Target, a DUF306 domain-containing protein from Nocardiaceae: MPVRPVWGRSSVADARRALLALACGVSVLASGCTDSYGEFPADKNYTSVDADGSYTPVSGTTIRLEFADDRISAEAGCNRLFGTVDTSLGTLTVDSLGATRMGCPAELMEQDRWLSEFLSSKPKWSREDDTMTLDNGRDRIVFTES

Starting minibinder: SKILEIDVDDVEPFIKALKDRGYLPFFNSNRSREEKLKAVSEVSDELGIDFSSVDESAIVLYLESLQ

Backbone model:
């Protein structure tokens, strides 16, 4: 079937497909009910407030994490990391991870590499109120919801 | 630990074209990544943009992260 992104036709076709998906009774509201204690909340953002372990983050930087559905993005002062994540095993299991390629001072580039390795190490997560903690046994980072 | 790198300067013209045509919301929808990957391939072909140095799956993940 040829796809022609004609102005009016393409818009109508996309709207009808989206409406049909919504009409199939997708339980979108159920995702809002998963903020129970001890479960990983989708669609939250986090900013680091403490770090302990074998790696010392660059002074004056913070780690920011953004979660949306099964997506994660992260930054720590230079490039943005982005990928997919499964939180169902009590760990952040990152499957595919991409990164922007921007030049920064060497210590921020090293922090990007450390962050990519940290997120890929299947750190255990825990959550209490607005605080979320990631711990891979070598490094422990505490985040607050932002 | 495989990192799919993208040079933002290489993909920015494509992203701008998607934005100008109102196609960005498609990538923030609940469609499958396979459908989004097909859309990247079809639109890039239509625009004559060659991503020979960038993995198209990384472009989908990047577009999803912009939402």
């Amino acid at each position: 079937m040829p796809v022609r992104p004609v102005w009016g036709r393409s818009s109508v076709a996309d709207a009808r497909r989206a409406l049909l998906a919504l009409a199939c009774g997708v339980s979108v509201l159920a995702s809002g009910c998963t903020d129970s204690y001890g479960e990983f909340p989708a669609d939250k953002n986090y900013t680091s407030v403490d770090a302990d372990g074998s790696y010392t983050p660059v002074s004056g930087t913070t780690i920011r994490l953004e979660f949306a559905d099964d997506r994660i993005s992260a930054e720590a002062g230079c490039n943005r990391l982005f990928g997919t994540v499964d939180t169902s095993l009590g760990t952040l299991t990152v499957d595919s991870l991409g990164a922007t390629r921007m030049g920064c001072p060497a210590e921020l580039m090293e922090q990007d590499r450390w962050l990519s390795e940290f997120l890929s190490s299947k750190p255990k997560w825990s959550r209490e109120d607005d605080t979320m903690t990631l711990d891979n046994g070598r490094d422990r980072i505490v985040f607050t919801e932002s | 630990s495989k990192i799919l790198e993208i040079d933002v300067d290489d993909v920015e013209p494509f992203i701008k074209a998607l934005k100008d045509r109102g196609y960005l919301p498609f990538f923030n929808s609940n469609r499958s990544r396979e459908e989004k990957l097909k859309a990247v391939s079809e639109v890039s072909d239509e625009l004559g943009i060659d991503f020979s140095s960038v993995d198209e799956s990384a472009i989908v993940l990047y577009l999803e992260s912009l939402q």

The site centers on target residues L97 to G103, mostly a strand, along with R71, R80 and F82 on other strands. All structures and binding effects described here come from modelling, and none is an experimental observation. Each mutant is built on and compared with the reference, the best design so far. Substitutions are always in the binder.

Q: D7 forms a salt bridge with target R101, R33 forms one with target D70, and L61 lies against target F82 and S96. What do D7E, R33Y and L61A do?

A: Predicted affinity decreases, and the starting design remains the reference. No reliable pose emerges. Losing a charge pair and shrinking the leucine could both contribute.

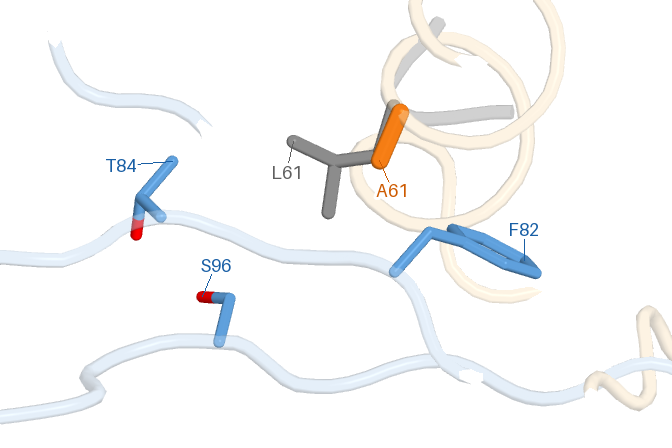
L61A overlaid on the reference pose near target F82, T84 and S96, with the old side chain gray, the new one orange and target residues blue. In every panel, a dashed line is a polar contact in that particular model; the text follows the consensus of the predictions, so the two can differ.

Q: R33 sits near target R71 as well as D70, and E46, in the same helix, touches target P5. How do R33H and E46H fare?

A: The mutant is inferior by the score, and its placement is uncertain. Histidine is mostly neutral, so it probably cannot replace the salt bridge.

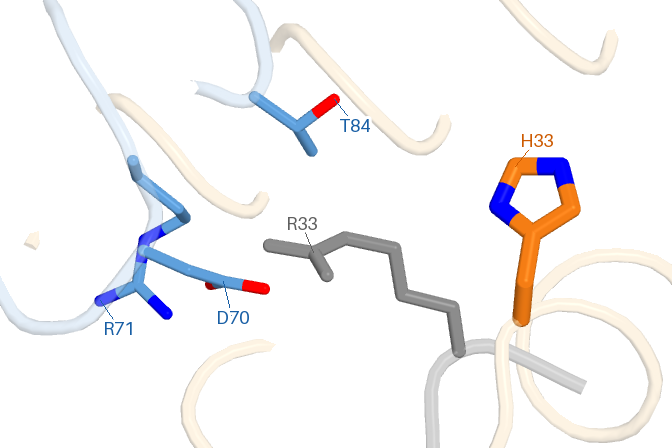
R33H with target D70, R71 and T84.

Q: K2 grazes target L97, while Y62 in helix 4 rests on target F82. What follows from K2L and Y62M?

A: The design underperforms in silico and has no dependable pose. Flexible methionine may suit F82 less than an aromatic ring does, though K2L could also matter.

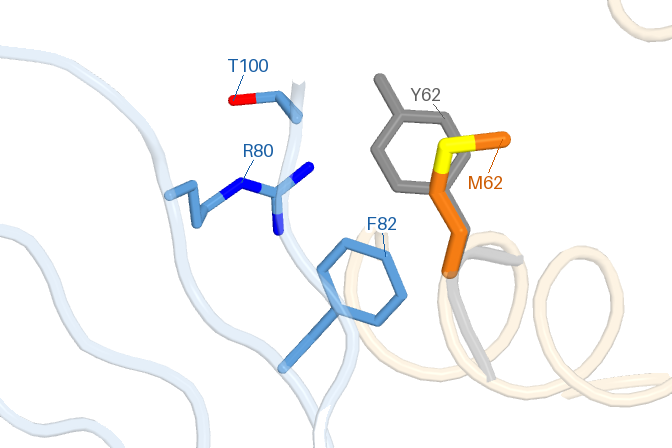
Y62M on the reference pose, beside target R80, F82 and T100.

Q: In the binder's strand, E5 touches target R101, and I6 contacts target F82 while hydrogen-bonding through its backbone to A99 and R101. L61 also meets F82. What about E5I, I6D and L61T?

A: Binding is less likely, by the model, which cannot place this mutant with confidence. Aspartate favors strands poorly and would put a charge beside F82, making I6D a plausible culprit.

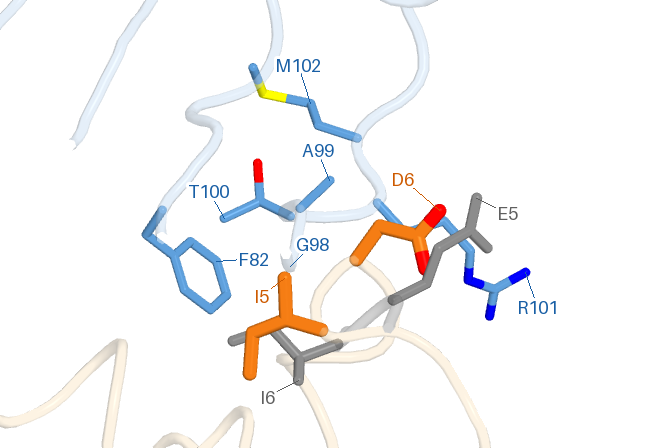
I6D and E5I on the reference pose, with target F82 and G98 to M102.

Q: I3 touches target L97, G98 and S116, L4 pairs its backbone with target L97 and A99, E5 meets target R101, and A58 barely reaches target F82. What is the effect of I3V, L4K, E5Y and A58L?

A: The modelled interface improves, making this mutant the reference. V3 trades target S116 for A99, K4 keeps the backbone bonds, Y5 covers A99 and R101, and L58 reaches F82. The added nonpolar contact may outweigh the loss of D7's salt bridge, but no substitution can be credited alone.

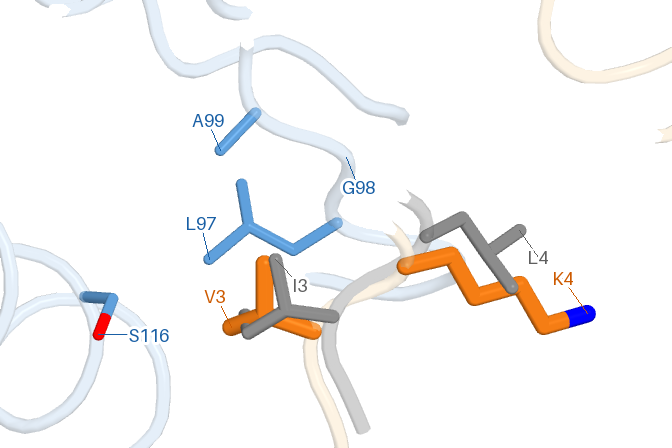
I3V and L4K with target L97, G98, A99 and S116.

Q: V3 and Y5 line the target strand, L61 touches target F82, and E64 leans on target R71. How do V3K, Y5D, L61A and E64D compare?

A: Predicted affinity decreases sharply, with no trustworthy pose. Charges at 3 and 5 and shorter side chains in helix 4 probably strip away packing in both regions.

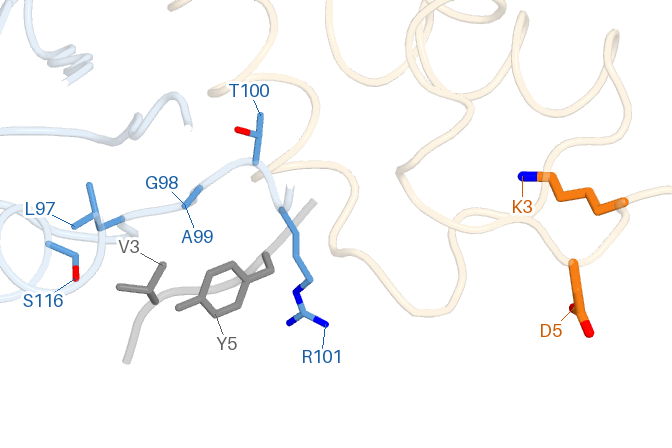
Y5D and V3K on the reference pose, with target L97 to R101 and S116.

Q: D9, in a loop, has no steady target contact, and L61 lies on target F82. What happens with D9P and L61Q?

A: This mutant is superior by the score and becomes the reference. Q61 keeps F82 and adds a hydrogen bond to the backbone of target S96, while P9 may stiffen the loop without itself holding the target. The pose shifts: D7 regains its salt bridge, and V8 touches target M102 and forms a backbone bond with R101. Binder R33 loses target D70, but it and K36 also escape the like charge of target R71.

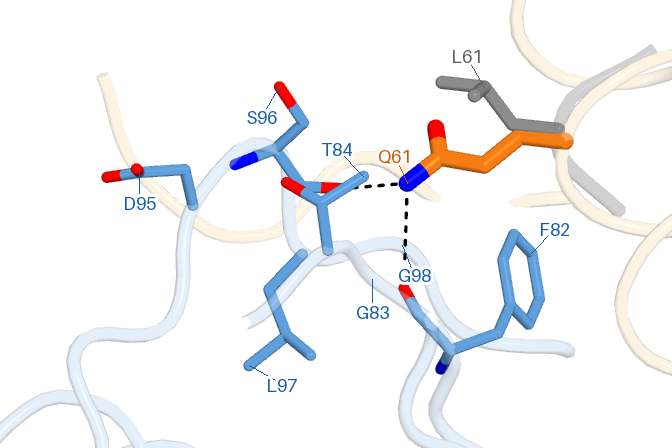
L61Q near target F82, T84 and S96, with the old binder overlaid on the new pose.

Q: F26 touches target A15, E42 touches target V12, and Y62 sits on target F82 and T100. What do F26V, E42K and Y62W bring?

A: The mutant outperforms the reference by a wide margin in silico and replaces it. V26 and K42 make no steady contact, while W62 keeps both partners. In the shifted pose, V11 takes over from V8 against target T100 and M102, D7 lies closer along R101, and Q61 loses its S96 bond. Tryptophan's broader ring may fill this patch better, although the other substitutions could contribute.

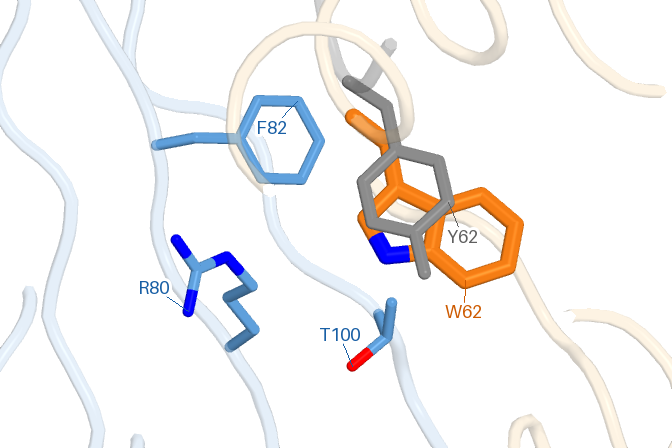
Y62W with target R80, F82 and T100.

Q: K4 and Y5 hold the target strand, L47 has no steady contact, and W62 covers target F82 and T100. Where do K4L, Y5D, L47F and W62Y lead?

A: The modelled interface deteriorates badly, leaving no reliable pose. Removing one ring and shrinking another probably costs too much packing.

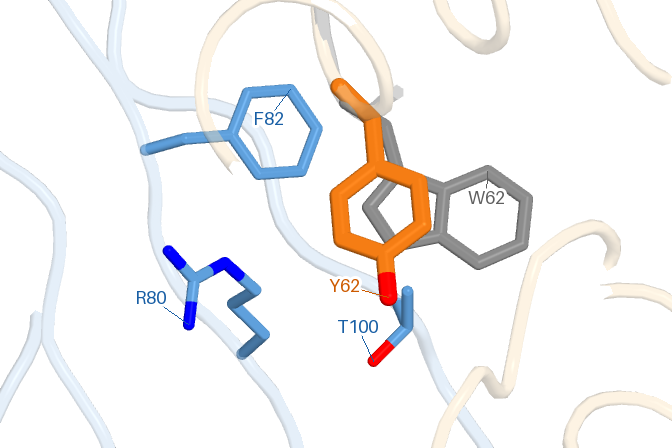
W62Y on the reference pose, beside target R80, F82 and T100.

Q: S1 and K2 brush target S120 and L97, respectively, while Y5 packs against target A99 and R101 and I6 bonds to their backbone. How do S1E, K2A, Y5R and I6V perform?

A: The design is far less likely to bind, by the model, and its position is unresolved. Arginine at 5 would face the positive R101, a possible source of repulsion.

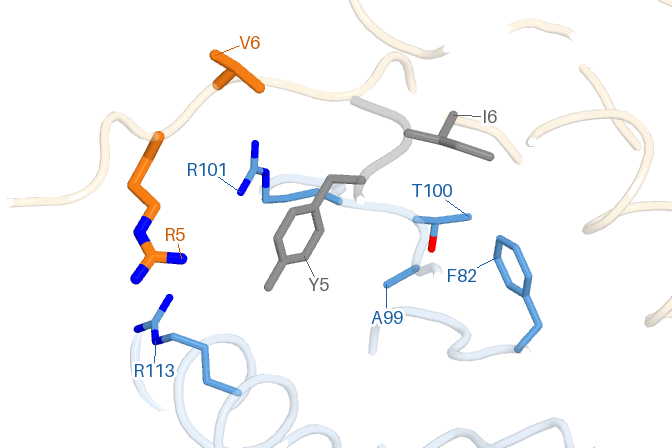
I6V and Y5R on the reference pose, with target F82, A99, T100, R101 and R113.

Q: D7 and E64 form salt bridges with target R101 and R71, respectively, Y5 covers target A99 and R101, and Q61 touches target F82. What results from Y5I, D7N, Q61K and E64Q?

A: Predicted affinity decreases steeply, and no convincing pose appears. Neutralizing both acids while adding a lysine probably suits this arginine-rich site poorly, and the tyrosine ring is gone too.

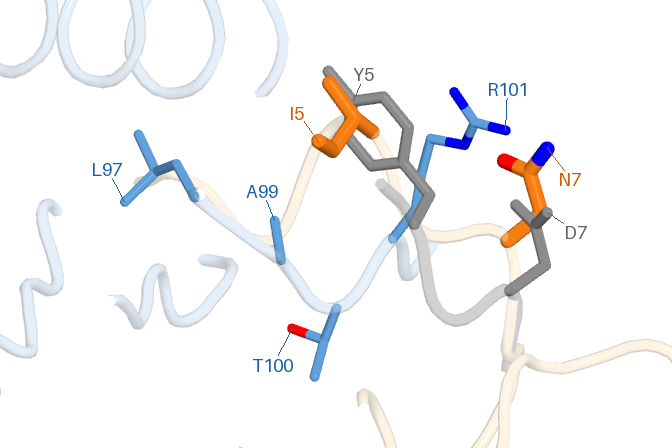
Y5I and D7N on the reference pose, with target L97, A99, T100 and R101.

Q: I59 makes no steady target contact, whereas its helix neighbor W62 meets target F82 and T100. What do I59T and W62Y do?

A: The mutant is far inferior by the score. Y62 retains both partners, but V11 loses target T100 and M102, D7 packs less against R101, and binder K36 nears target R71. New contacts from V8 and S65 apparently cannot compensate.

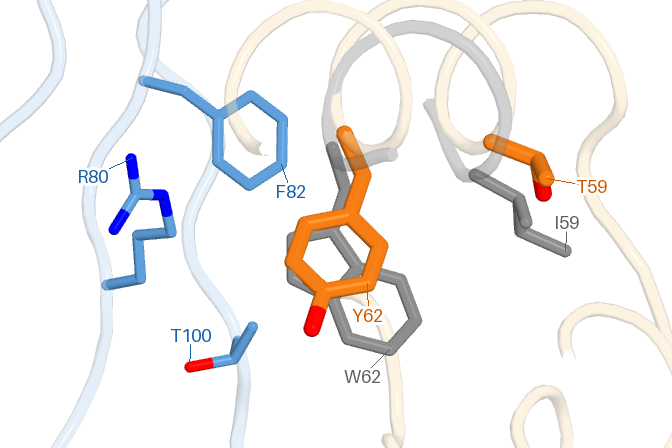
W62Y and I59T, with target R80, F82 and T100.

Q: Y23 in helix 2 also lacks steady target contact. What if Y23L accompanies W62Y at the target's F82 and T100 patch?

A: It underperforms heavily in silico. Y62 again touches both residues, and V11 again loses its contacts. The repetition suggests that tryptophan helps seat the binder, though W62Y is not tested alone.

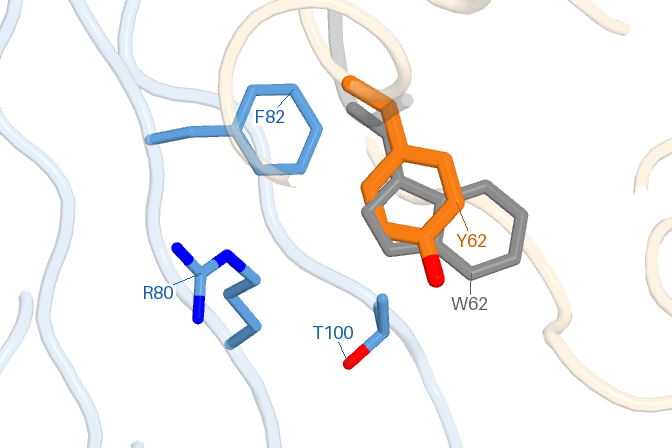
W62Y beside target R80, F82 and T100.

Q: V8 skims target R101 and M102, V26 has no steady contact, and W62 lies on target F82 and T100. How do V8M, V26F and W62Y fare?

A: The modelled interface deteriorates. M8 packs along target T100 to M102 and forms a backbone bond with R101, while F26 finds no steady partner and V11 disengages. Methionine may partly offset the smaller ring at 62.

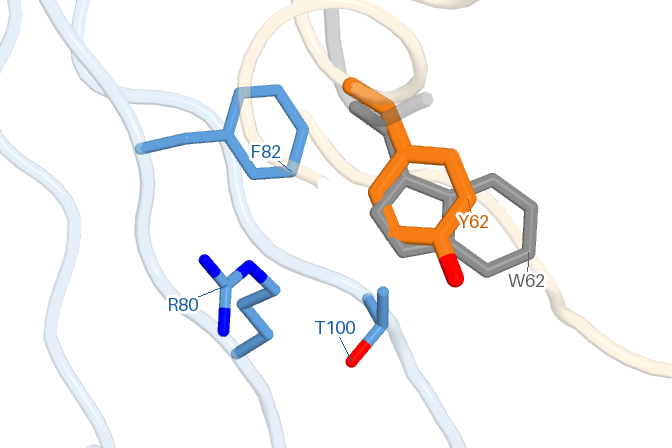
W62Y shown against target R80, F82 and T100.

Q: Y5 and D7 engage target R101, P9 grazes target M102 and G103, and W62 covers target F82 and T100. What follows from Y5W, D7E, P9V and W62L?

A: Binding becomes much less likely, by the model, with no credible pose. Leucine offers less surface at 62, and retaining an aromatic at 5 and an acid at 7 does not rescue the combination.

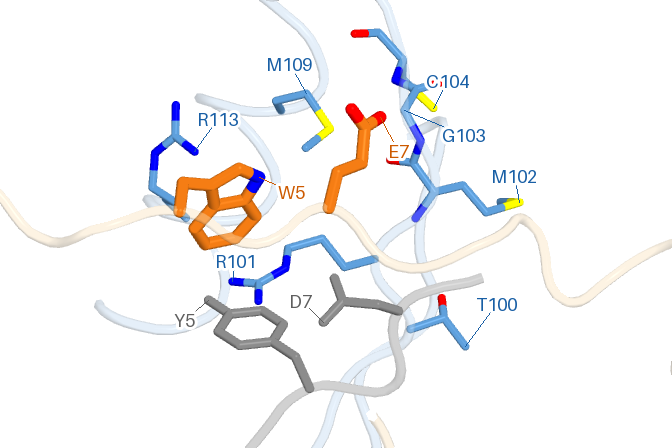
Y5W and D7E on the reference pose, near target T100 to C104, M109 and R113.

Q: K2 and P9 touch the target only lightly, V11 rests on target T100 and M102, and S65 hydrogen-bonds to target R80. What about K2L, P9T, V11G and S65D?

A: Predicted affinity decreases greatly, and the pose is uncertain. Glycine removes V11's packing and may loosen its helix, while aspartate may not reproduce serine's bonding despite its complementary charge.

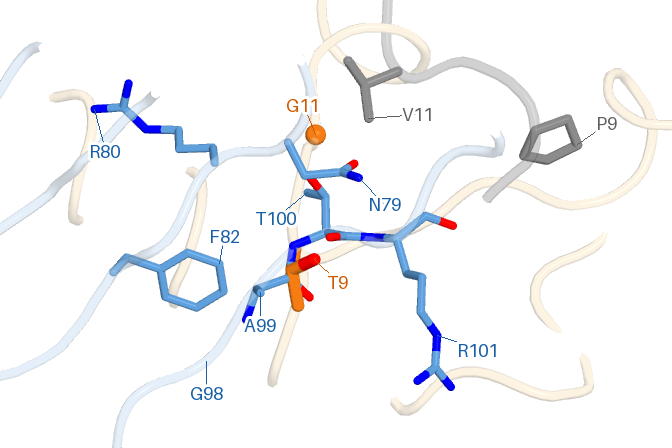
P9T and V11G on the reference pose, with target R80, F82 and G98 to R101.

Q: K4 pairs with target L97 and A99, P9 brushes target M102 and G103, A17 has no steady contact, and Q61 touches target F82. How do K4L, P9E, A17V and Q61L compare?

A: The mutant is markedly inferior by the score. L4 keeps the backbone bonds and L61 contacts target R71, F82 and T84, but E9 drifts away and V11 loses its packing even with W62 present. Replacing proline may reshape the loop leading to V11.

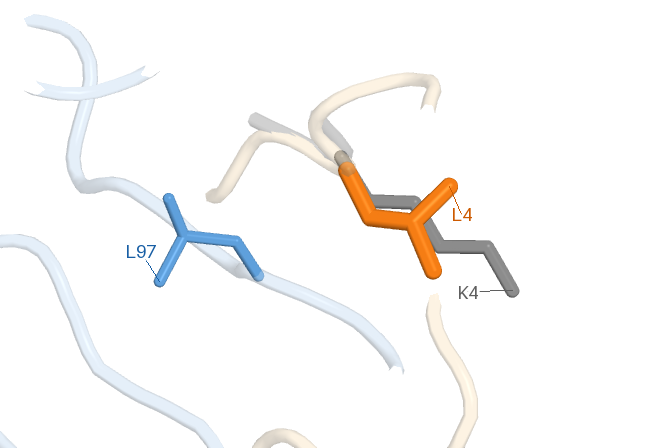
K4L beside target L97.

Q: V3 lies on target L97 and G98, Y5 on target A99 and R101, and D7 forms a salt bridge with R101. What do V3I, Y5D and D7E produce?

A: The design underperforms severely in silico, without a reliable pose. Y5D is the least conservative substitution, suggesting that extra negative charge near R101 cannot replace the ring's packing.

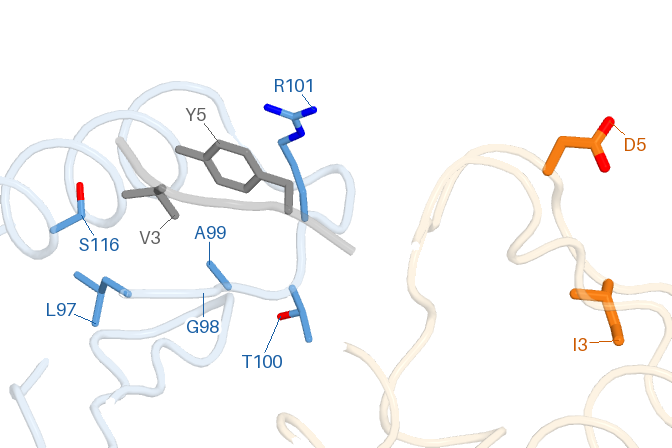
V3I and Y5D on the reference pose, with target L97 to R101 and S116.

The best design overall carries I3V, L4K, E5Y, D9P, F26V, E42K, A58L, L61Q and Y62W. It is far superior to the start by the score, and its predicted interface is confident.

Final sequence: SKVKYIDVPDVEPFIKALKDRGYLPVFNSNRSREEKLKAVSKVSDELGIDFSSVDESLIVQWLESLQ

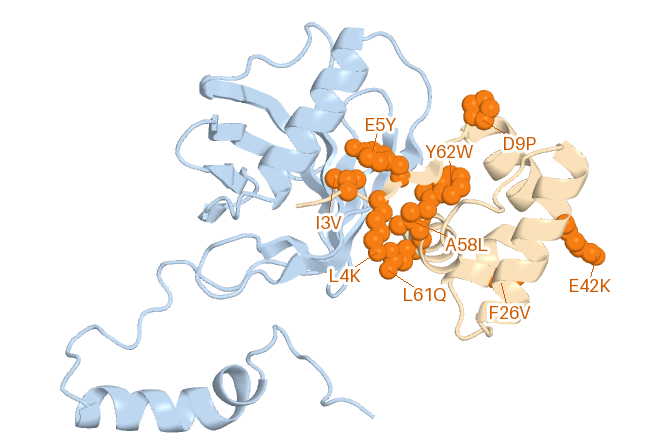
The final complex, with the target pale blue, the binder pale orange and side chains that differ from the start as orange spheres.

The predictions favor a binder strand whose positions 4 and 6 pair through the backbone with target L97, A99 and R101, supported by a small hydrophobic residue at 3, tyrosine at 5 and aspartate at 7. Proline at 9 and valine at 11 accompany the best packing on target T100 and M102. In helix 4, they favor leucine at 58, glutamine at 61 and tryptophan at 62 around target F82, with glutamate at 64 for target R71, and serine at 65 and leucine at 66 for target R80.

Although substitutions were only tested in groups, the predictions argue against replacing Y5, shrinking W62, placing a charge at 6, removing V11's side chain or neutralizing the acids that face the target's arginines.